# Fitting a nanobody to a peptidoglycan-associated lipoprotein

Charged and polar groups are comfortable in water, so a binder that covers them must replace the interactions it takes away. That is the problem at this site on the peptidoglycan-associated lipoprotein from Halobacteriovoraceae, where strands and loops mix acidic and basic side chains with scattered hydrophobic ones.

Target sequence: MDASDVDLELNADSDSGKTGPLQTVNFAYNSASLSSATKDKLRAAATFLKAASSVEVQVEGHCDERGGVQYNLALGERRAKAVRNYLVALGVSGSRISTISFGKERPVAFGHDESAWSQNRRGNFVITAK

Starting nanobody sequence: QVQLVESGGGLVQPGGSLRLSCAASRSTLRPYSDGWYRQAPGKERESVASHKPLRDPYYADSVKGRFTISRDNAKNTVYLQMNSLKPEDTAVYYCTTAYVKVDFASWGQGTQVTVSS

The two are predicted to dock like this:
């Protein structure tokens, strides 16, 4: 995908599926470790961000419902920073990547089982400049 | 610094309505996500409603169909319209806004809603 052909909207997010190469990444339970599948998505995201030098993003860290609010705020922060740090290691300027944690307070799936929890354990990209 | 101030809480009978307001101080920061949370005594705070500009709002199941979140950008104010109120809705309600390139959300001090006959 050519970066110049991607039609990005300000404030669009990867959970919507409308941010092209910027895709939501997922995490295992109680972990901020980046899986190989997540690293593949982040390599594509980094390639896009290097080509589209005016685009800036915010990474939102999210958790599933298990555990307390404060614990999950901290876990979400670790997830968002792990994503940012990996993109920086791939050559994206850190000034273009901000982070925030929502903990367990912004779910995208509403079951009480792994099918929902696996979707909620995520890093979500938001377009903050283009 | 953005300061958020909630208002509109109070005592209301079951079945009644209230509209909460959340006015933000002037700022060059761009909001991109608003939310309302509530905390009843002895419970963890819970998300009530949230939205982003390009997405349909999220509502907790307990309030869906009864509560509506909205924003007036000209007034830099977020609202929560609460209809068909139940005693279970009694809580301190907090507004929160996340801003572009800011790594923490701003929070208000809360406004008390009490639903009691």
């Amino acid at each position: 995908m050519d970066a110049s052909d991607v039609d990005l909207e300000l404030n669009a997010d990867s959970d919507s599926g409308k941010t092209g190469p910027l895709q939501t990444v997922n995490f295992a339970y109680n972990s901020a470790s980046l899986s190989s599948a997540t690293k593949d998505k982040l390599r594509a995201a980094a390639t896009f961000l290097k080509a589209a030098s005016s685009v800036e993003v915010q990474v939102e860290g999210h958790c599933d419902e298990r555990g307390g609010v404060q614990y999950n705020l901290a876990l979400g922060e670790r997830r968002a920073k792990a994503v940012r740090n990996y993109l920086v290691a791939l050559g994206v300027s850190g000034s273009r990547i901000s982070t925030i944690s929502f903990g367990k307070e912004r779910p995208v799936a509403f079951g009480h089982d792994e099918s929902a929890w696996s979707q909620n354990r995520r890093g979500n990209f938001v377009i903050t400049a283009k | 610094q953005v300061q958020l101030v909630e208002s509109g809480g109070g005592l209301v009978q079951p079945g009644g309505s209230l509209r909460l307001s959340c006015a933000a101080s002037r700022s060059t920061l761009r909001p991109y996500s608003d939310g309302w949370y509530r905390q009843a005594p002895g419970k963890e705070r819970e998300s009530v409603a949230s939205h982003k500009p390009l997405r349909d709002p999220y509502y907790a199941d307990s309030v869906k169909g009864r509560f509506t979140i909205s924003r007036d950008n000209a007034k830099n104010t977020v609202y929560l319209q609460m209809n068909s109120l139940k005693p279970e809705d009694t809580a301190v309600y907090y507004c929160t806004t996340a801003y572009v390139k800011v790594d923490f959300a701003s929070w208000g001090q809360g406004t008390q809603v009490t639903v009691s006959s």

Every structure and binding effect described here is computed, not measured. Residues are numbered sequentially along each chain rather than by an antibody scheme.

The starting nanobody meets the target with all three binding loops (CDR1, CDR2 and CDR3) and part of its framework. Each variant is made from, and compared with, the baseline: the best design up to that point.

## D34Y and V100I

Q: What happens when Asp34 in CDR1 becomes tyrosine and Val100 in CDR3 becomes isoleucine?

A: Predicted affinity falls sharply, and the starting design remains the baseline. There, Asp34 only grazes target Arg106, while Val100 rests against target Thr128. The variant cannot be placed reliably on the target. Both substitutions add bulk and one removes a charge, but their effects cannot be separated.

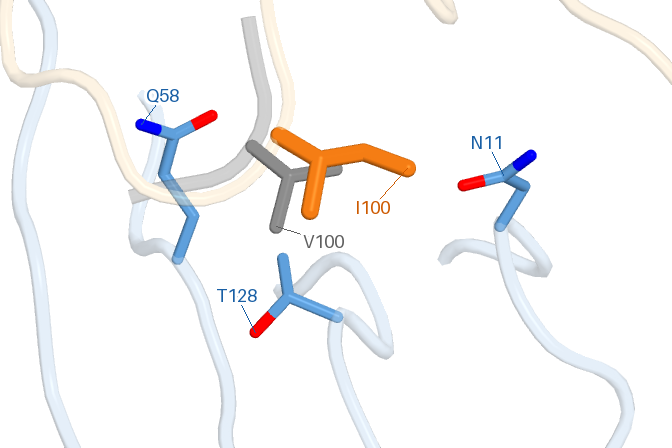
V100I beside target Asn11, Gln58 and Thr128, with the old side chain in gray, the new one in orange and target residues in blue. Here and below, any dashes link polar atoms that lie close in one sampled model; the text follows the consensus of the predictions, so the two can differ.

## R30Y and S33T

Q: How does CDR1 respond to tyrosine in place of Arg30 and threonine in place of Ser33?

A: The variant is predicted to bind far worse and is discarded. In the baseline, Arg30 lies against target Leu10 and hydrogen-bonds to the backbone of target Thr128, while Ser33 hydrogen-bonds to target Arg106. Either substitution could disturb these polar links, but no dependable binding geometry emerges to show how.

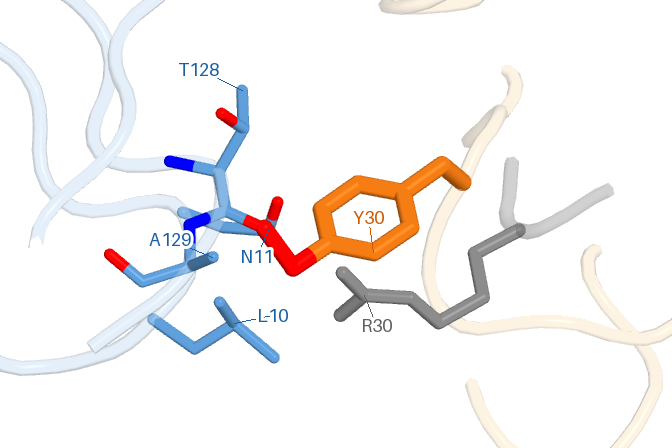
R30Y with target Leu10, Asn11, Thr128 and Ala129.

## Y58L

Q: What follows from exchanging the aromatic Tyr58 in CDR2 for leucine?

A: The modelled interaction gets stronger, and Leu58 joins the baseline. Tyrosine lies against target Pro107 and Phe110, whereas leucine meets target Val108. The binder's framework takes over the former partners, with Ser47 against Pro107 and Ala60 against Phe110, although binder Ser50 loses its packing with target Arg106. The benefit may come from this wider resettling as much as from leucine itself.

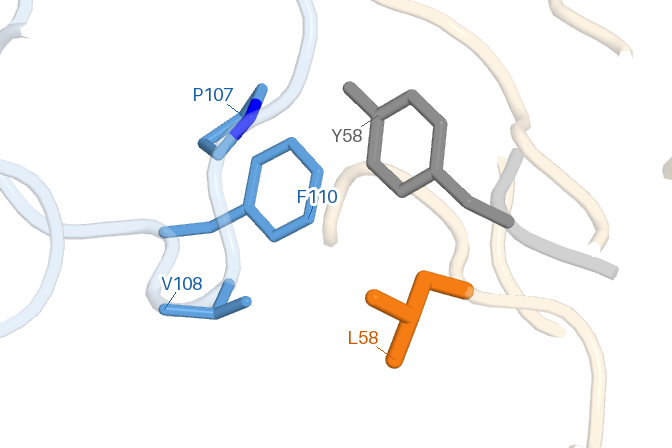
Y58L with target Pro107, Val108 and Phe110.

## D103E

Q: Does it matter if Asp103 in CDR3 is lengthened to glutamate?

A: Predicted affinity rises, so Glu103 is carried forward. Aspartate scarcely reaches target Thr99 and Ile100. Glutamate settles against target Ser98 and Thr99 and hydrogen-bonds to the Thr99 backbone, though binder Tyr32 loses packing with target Glu60. Since the charge is unchanged, the likely advantage is reach: an extra methylene brings the side chain to the target strand.

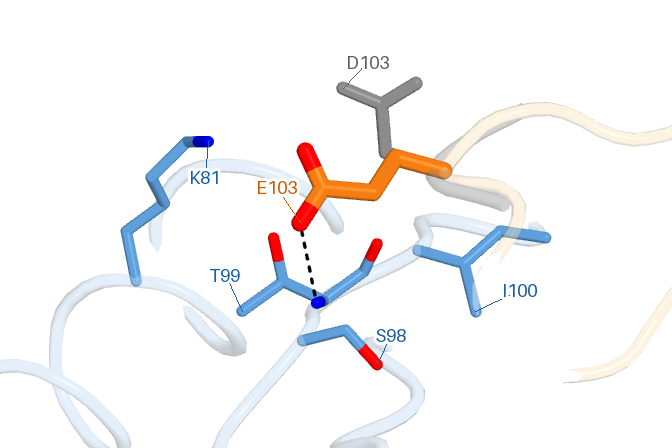
D103E with target Lys81, Ser98, Thr99 and Ile100.

## R55Y

Q: What is the effect of replacing Arg55 in CDR2 with tyrosine?

A: The substitution is predicted to destabilize the complex and is not kept. Arginine forms a salt bridge with target Asp13 and lies against target Asp15 and Ser16. Tyrosine hydrogen-bonds to Ser16 and touches target Lys18, while binder Tyr32 gains packing with target Asn11 and Glu60. These additions apparently do not repay the loss of a positive charge beside an acidic patch.

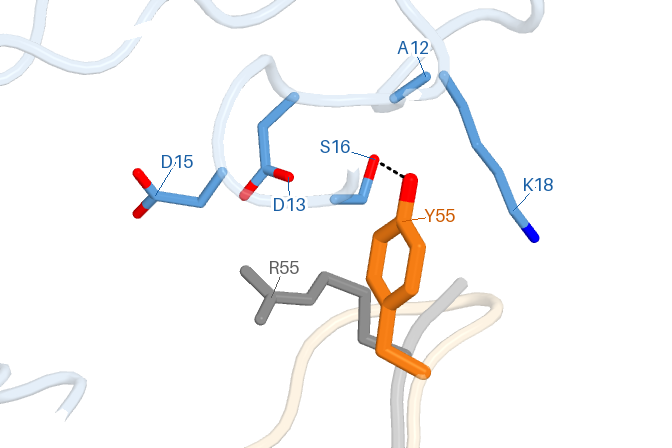
R55Y with target Asp13, Asp15, Ser16 and Lys18.

## R55I

Q: How does isoleucine fare in place of the same Arg55?

A: Predicted affinity falls, and arginine stays. The short, branched side chain only brushes target Asp13 and cannot form a salt bridge. Neighbouring binder Leu54 also loses contact with target Ala12. An aromatic and an aliphatic replacement both point to the value of arginine's charge and reach.

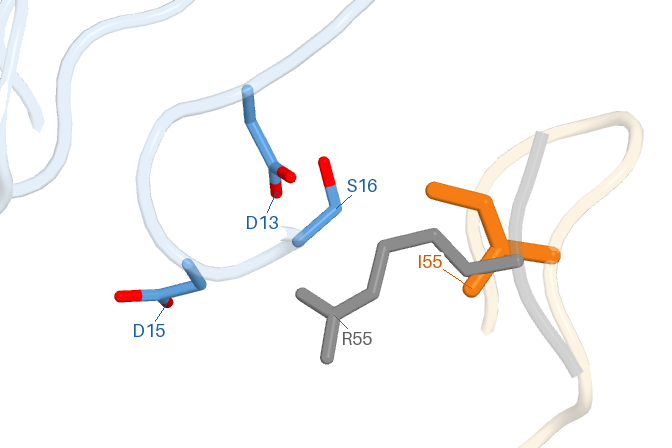
R55I with target Asp13, Asp15 and Ser16.

## L54M and F104Y

Q: What results when Leu54 in CDR2 becomes methionine and Phe104 in CDR3 becomes tyrosine?

A: The pair is predicted to be harmless but brings no clear gain, so the baseline stands. Leucine touches target Asn11 and Ala12, and methionine makes comparable contact with target Glu9 and Ala12. Either ring at binder position 104 only skims target Ile100. Trading similar contacts plausibly leaves the balance unchanged.

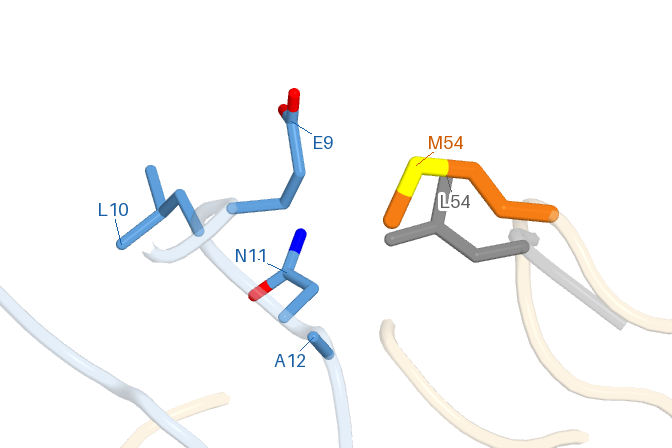
L54M with target Glu9, Leu10, Asn11 and Ala12.

## Y32W and Y99R

Q: What if tryptophan replaces Tyr32 in CDR1 while arginine replaces Tyr99 in CDR3?

A: The modelled interaction gets much weaker, and both tyrosines are retained. Tyr32 hydrogen-bonds to target Glu60 and rests on target Val126, whereas Tyr99 hardly meets target Gln58. Tryptophan is larger and lacks tyrosine's hydroxyl, and arginine introduces a charge. Either could be responsible, as the variant has no trustworthy placement to inspect.

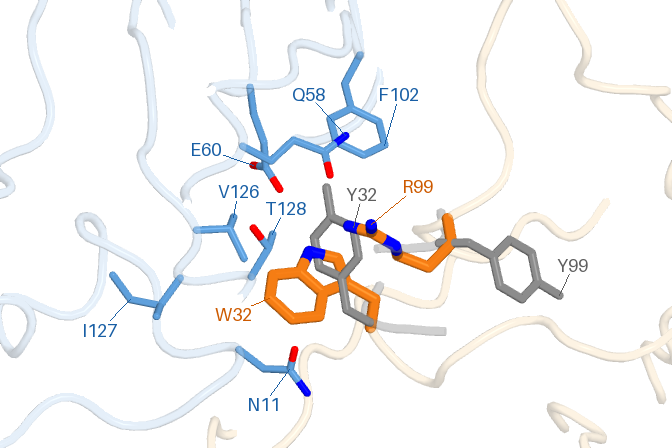
Y32W and Y99R laid onto the earlier design's pose, with target residues including Gln58, Glu60 and Val126.

## K52Y and F104H

Q: How does the design respond to tyrosine for Lys52 in CDR2, together with histidine for Phe104 in CDR3?

A: It is predicted to bind better, and both substitutions enter the baseline. Lys52 forms salt bridges with target Asp13 and Glu60. Tyrosine instead packs against both and hydrogen-bonds to Glu60. Binder Tyr32 also gains a hydrogen bond to target Gln58 and packing with target Asn11 and Glu60.

His104, like phenylalanine, makes only glancing contact with target Ile100. The contacts suggest that a ring with a hydroxyl can stand in for a charge at position 52, but neither substitution is tested alone, so the credit belongs to the pair.

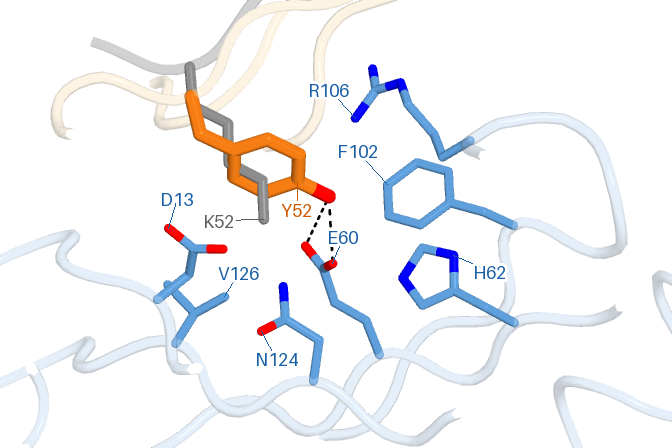
K52Y with target residues including Asp13, Glu60 and His62.

## Y32H

Q: What does the smaller ring of histidine do in place of Tyr32 in CDR1?

A: It is predicted to be harmful, so Tyr32 remains. Histidine preserves the packing with target Asn11 and Val126 and the hydrogen bond to target Gln58, but loses target Glu60, probably because it is too short. Farther away, binder Lys101 loses its backbone hydrogen bond to Gln58 and its contact with target Thr128, and binder Leu58 parts from target Phe110.

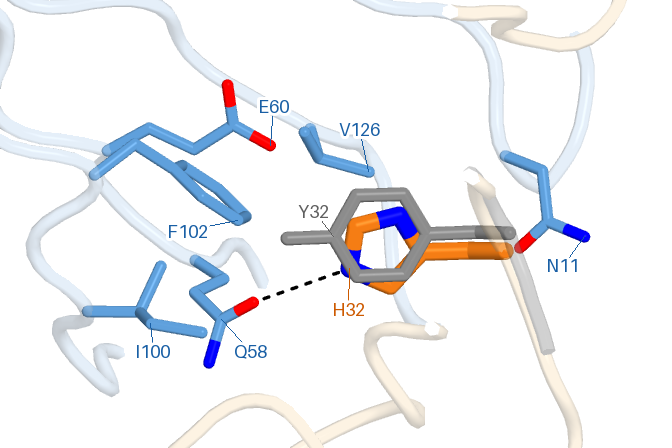
Y32H with target Asn11, Gln58, Glu60 and Val126.

## R30W

Q: What comes of swapping Arg30 in CDR1 for tryptophan?

A: The modelled interaction gets weaker, and the substitution is dropped. Arginine lies along target Leu10 and hydrogen-bonds to target Asn11 and the Thr128 backbone. Tryptophan finds no lasting partner, although binder Pro53 gains contact with Asn11. A flexible chain tipped with hydrogen-bond donors seems to suit this spot better than a rigid ring.

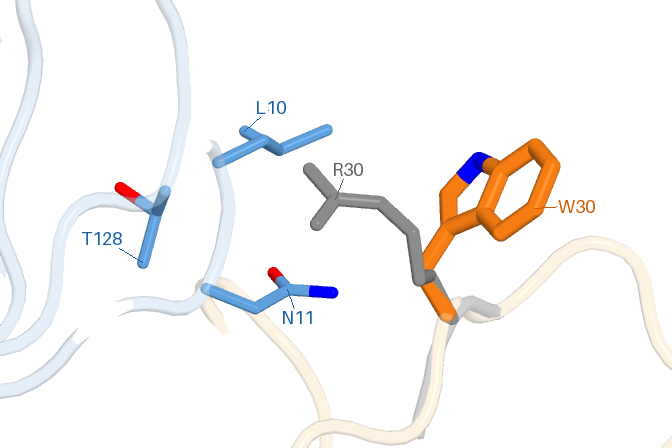
R30W with target Leu10, Asn11 and Thr128.

## L54D and V102W

Q: What happens with aspartate for Leu54 in CDR2 and tryptophan for Val102 in CDR3?

A: Together they are predicted to destabilize the complex severely, and neither is kept. Leu54 contacts target Glu9, Ala12 and Lys18, while Val102 lightly touches target Gln58 and Ile100. Aspartate might be repelled by Glu9, or tryptophan might crowd the target strands. With the variant's position on the target uncertain, both ideas remain conjecture.

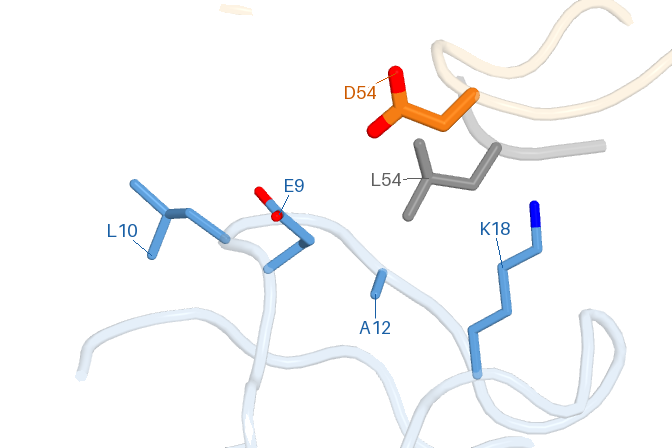
L54D laid onto the earlier design's pose, with target Glu9, Leu10, Ala12 and Lys18.

## S50N

Q: How does changing Ser50 in CDR2 to asparagine affect the design?

A: Predicted affinity stays about level, and the baseline keeps serine. Serine is only marginally in contact with target Arg106. Asparagine packs against it and hydrogen-bonds to the backbone of target Pro107. The added contacts bring no evident benefit, perhaps because stripping water from the amide costs as much as they return.

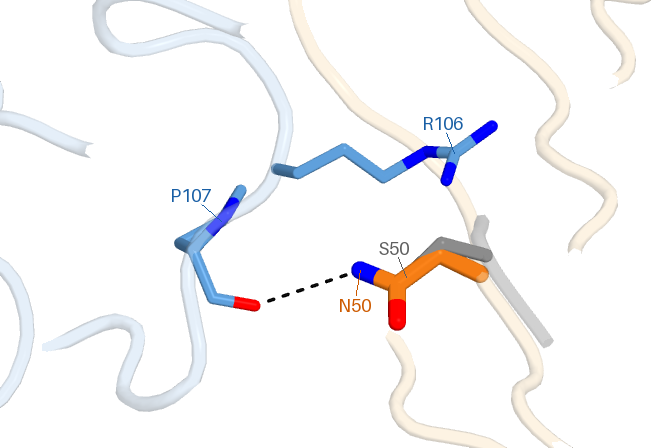
S50N with target Arg106 and Pro107.

## R55Y alongside Tyr52 and His104

Q: What does tyrosine in place of Arg55 do now that the baseline carries Tyr52 and His104?

A: This variant is predicted to bind much worse, so Arg55 is retained. Arginine now forms salt bridges with target Asp13 and Asp15, despite the nearby positive charge of target Arg122. Tyrosine keeps only packing with target Ser16. The penalty may be larger than before because, with binder Lys52 gone, this acidic patch depends more on Arg55 for a countercharge.

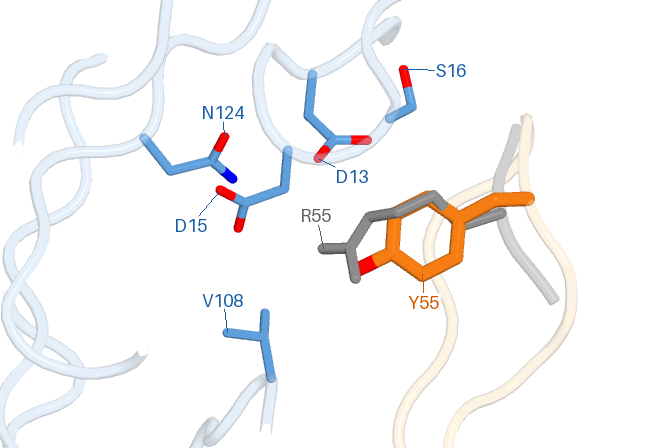
R55Y with target residues including Asp13, Asp15 and Ser16.

## L58Y

Q: What happens if Leu58 in CDR2 returns to the original tyrosine?

A: The modelled interaction is essentially unchanged, and Leu58 stays. Leucine touches target Val108 and Phe110, whereas tyrosine touches target Pro107 and Phe110. Binder Asp61 replaces binder Ala60 against Phe110. Leucine's earlier advantage thus seems to depend on the rest of the design, and the contacts do not show why.

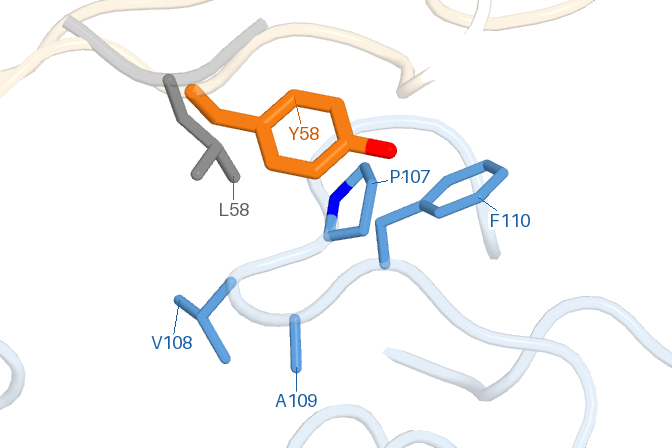
L58Y with target Pro107, Val108, Ala109 and Phe110.

## G35M

Q: What is the result of putting methionine in place of Gly35 in CDR1?

A: Predicted affinity falls steeply, and glycine is kept. Glycine has little contact with target Arg106. Methionine packs against that arginine, but the hydrogen bond between Arg106 and the binder's framework Tyr37 disappears. The space left by glycine probably allows this polar pairing, so filling it is costly.

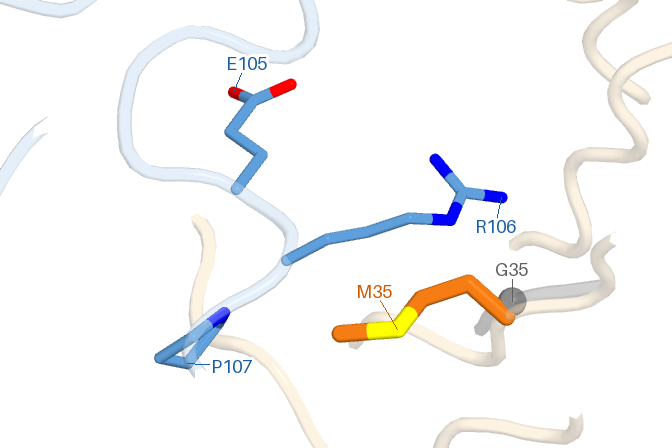
G35M with target Glu105, Arg106 and Pro107.

## S33P

Q: How does proline perform in place of Ser33 in CDR1?

A: It is predicted to be very harmful, and the baseline is unchanged. Serine hydrogen-bonds to target Arg106, whereas the proline variant yields no reliable model of the complex. Proline has neither a hydroxyl nor a backbone NH, and it restricts the backbone, so it may both remove that bond and reshape the loop.

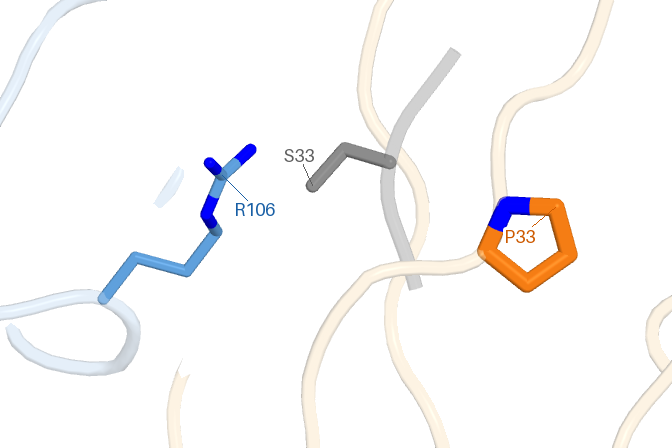
S33P with target Arg106.

## The design with K52Y, Y58L, D103E and F104H

The best design overall carries these four substitutions. It is predicted to bind far better than the starting nanobody, and its interface is modelled with confidence.

Final nanobody sequence: QVQLVESGGGLVQPGGSLRLSCAASRSTLRPYSDGWYRQAPGKERESVASHYPLRDPLYADSVKGRFTISRDNAKNTVYLQMNSLKPEDTAVYYCTTAYVKVEHASWGQGTQVTVSS

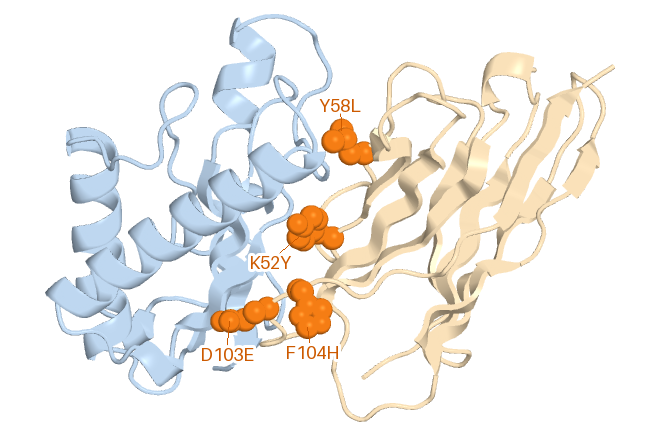
The whole final complex, with the target in pale blue, the binder in pale orange and the side chains that differ from the start as orange spheres.

## What this target wants from a binder

In CDR1, the predictions favor Arg30 to reach target Asn11 and the Thr128 backbone, and Tyr32 to span target Gln58, Glu60 and Val126. Around target Arg106 they favor small binder residues, Ser33 and Gly35, together with the hydrogen bond from framework Tyr37.

In CDR2, they favor a long, positive side chain at position 55, facing target Asp13 and Asp15. Tyr52, introduced with His104, offers packing and a hydrogen bond to target Glu60. Binder position 54 accepts leucine or methionine, and position 58 accepts leucine or tyrosine in the final background.

In CDR3, glutamate is preferred to aspartate at position 103, where it reaches the backbone of target Thr99. Binder Lys101, Glu44 and Arg45 pair with target Glu56, Lys104 and Glu105 respectively, although no variant tests these positions.

The predictions argue against rings at binder position 30, shortening Tyr32, proline at 33, bulk at 35 and neutral replacements for Arg55. The pairs D34Y with V100I, R30Y with S33T, Y32W with Y99R, and L54D with V102W are also strongly disfavored. Overall, they favor side chains that reach the target's polar groups while leaving neighbouring hydrogen bonds intact.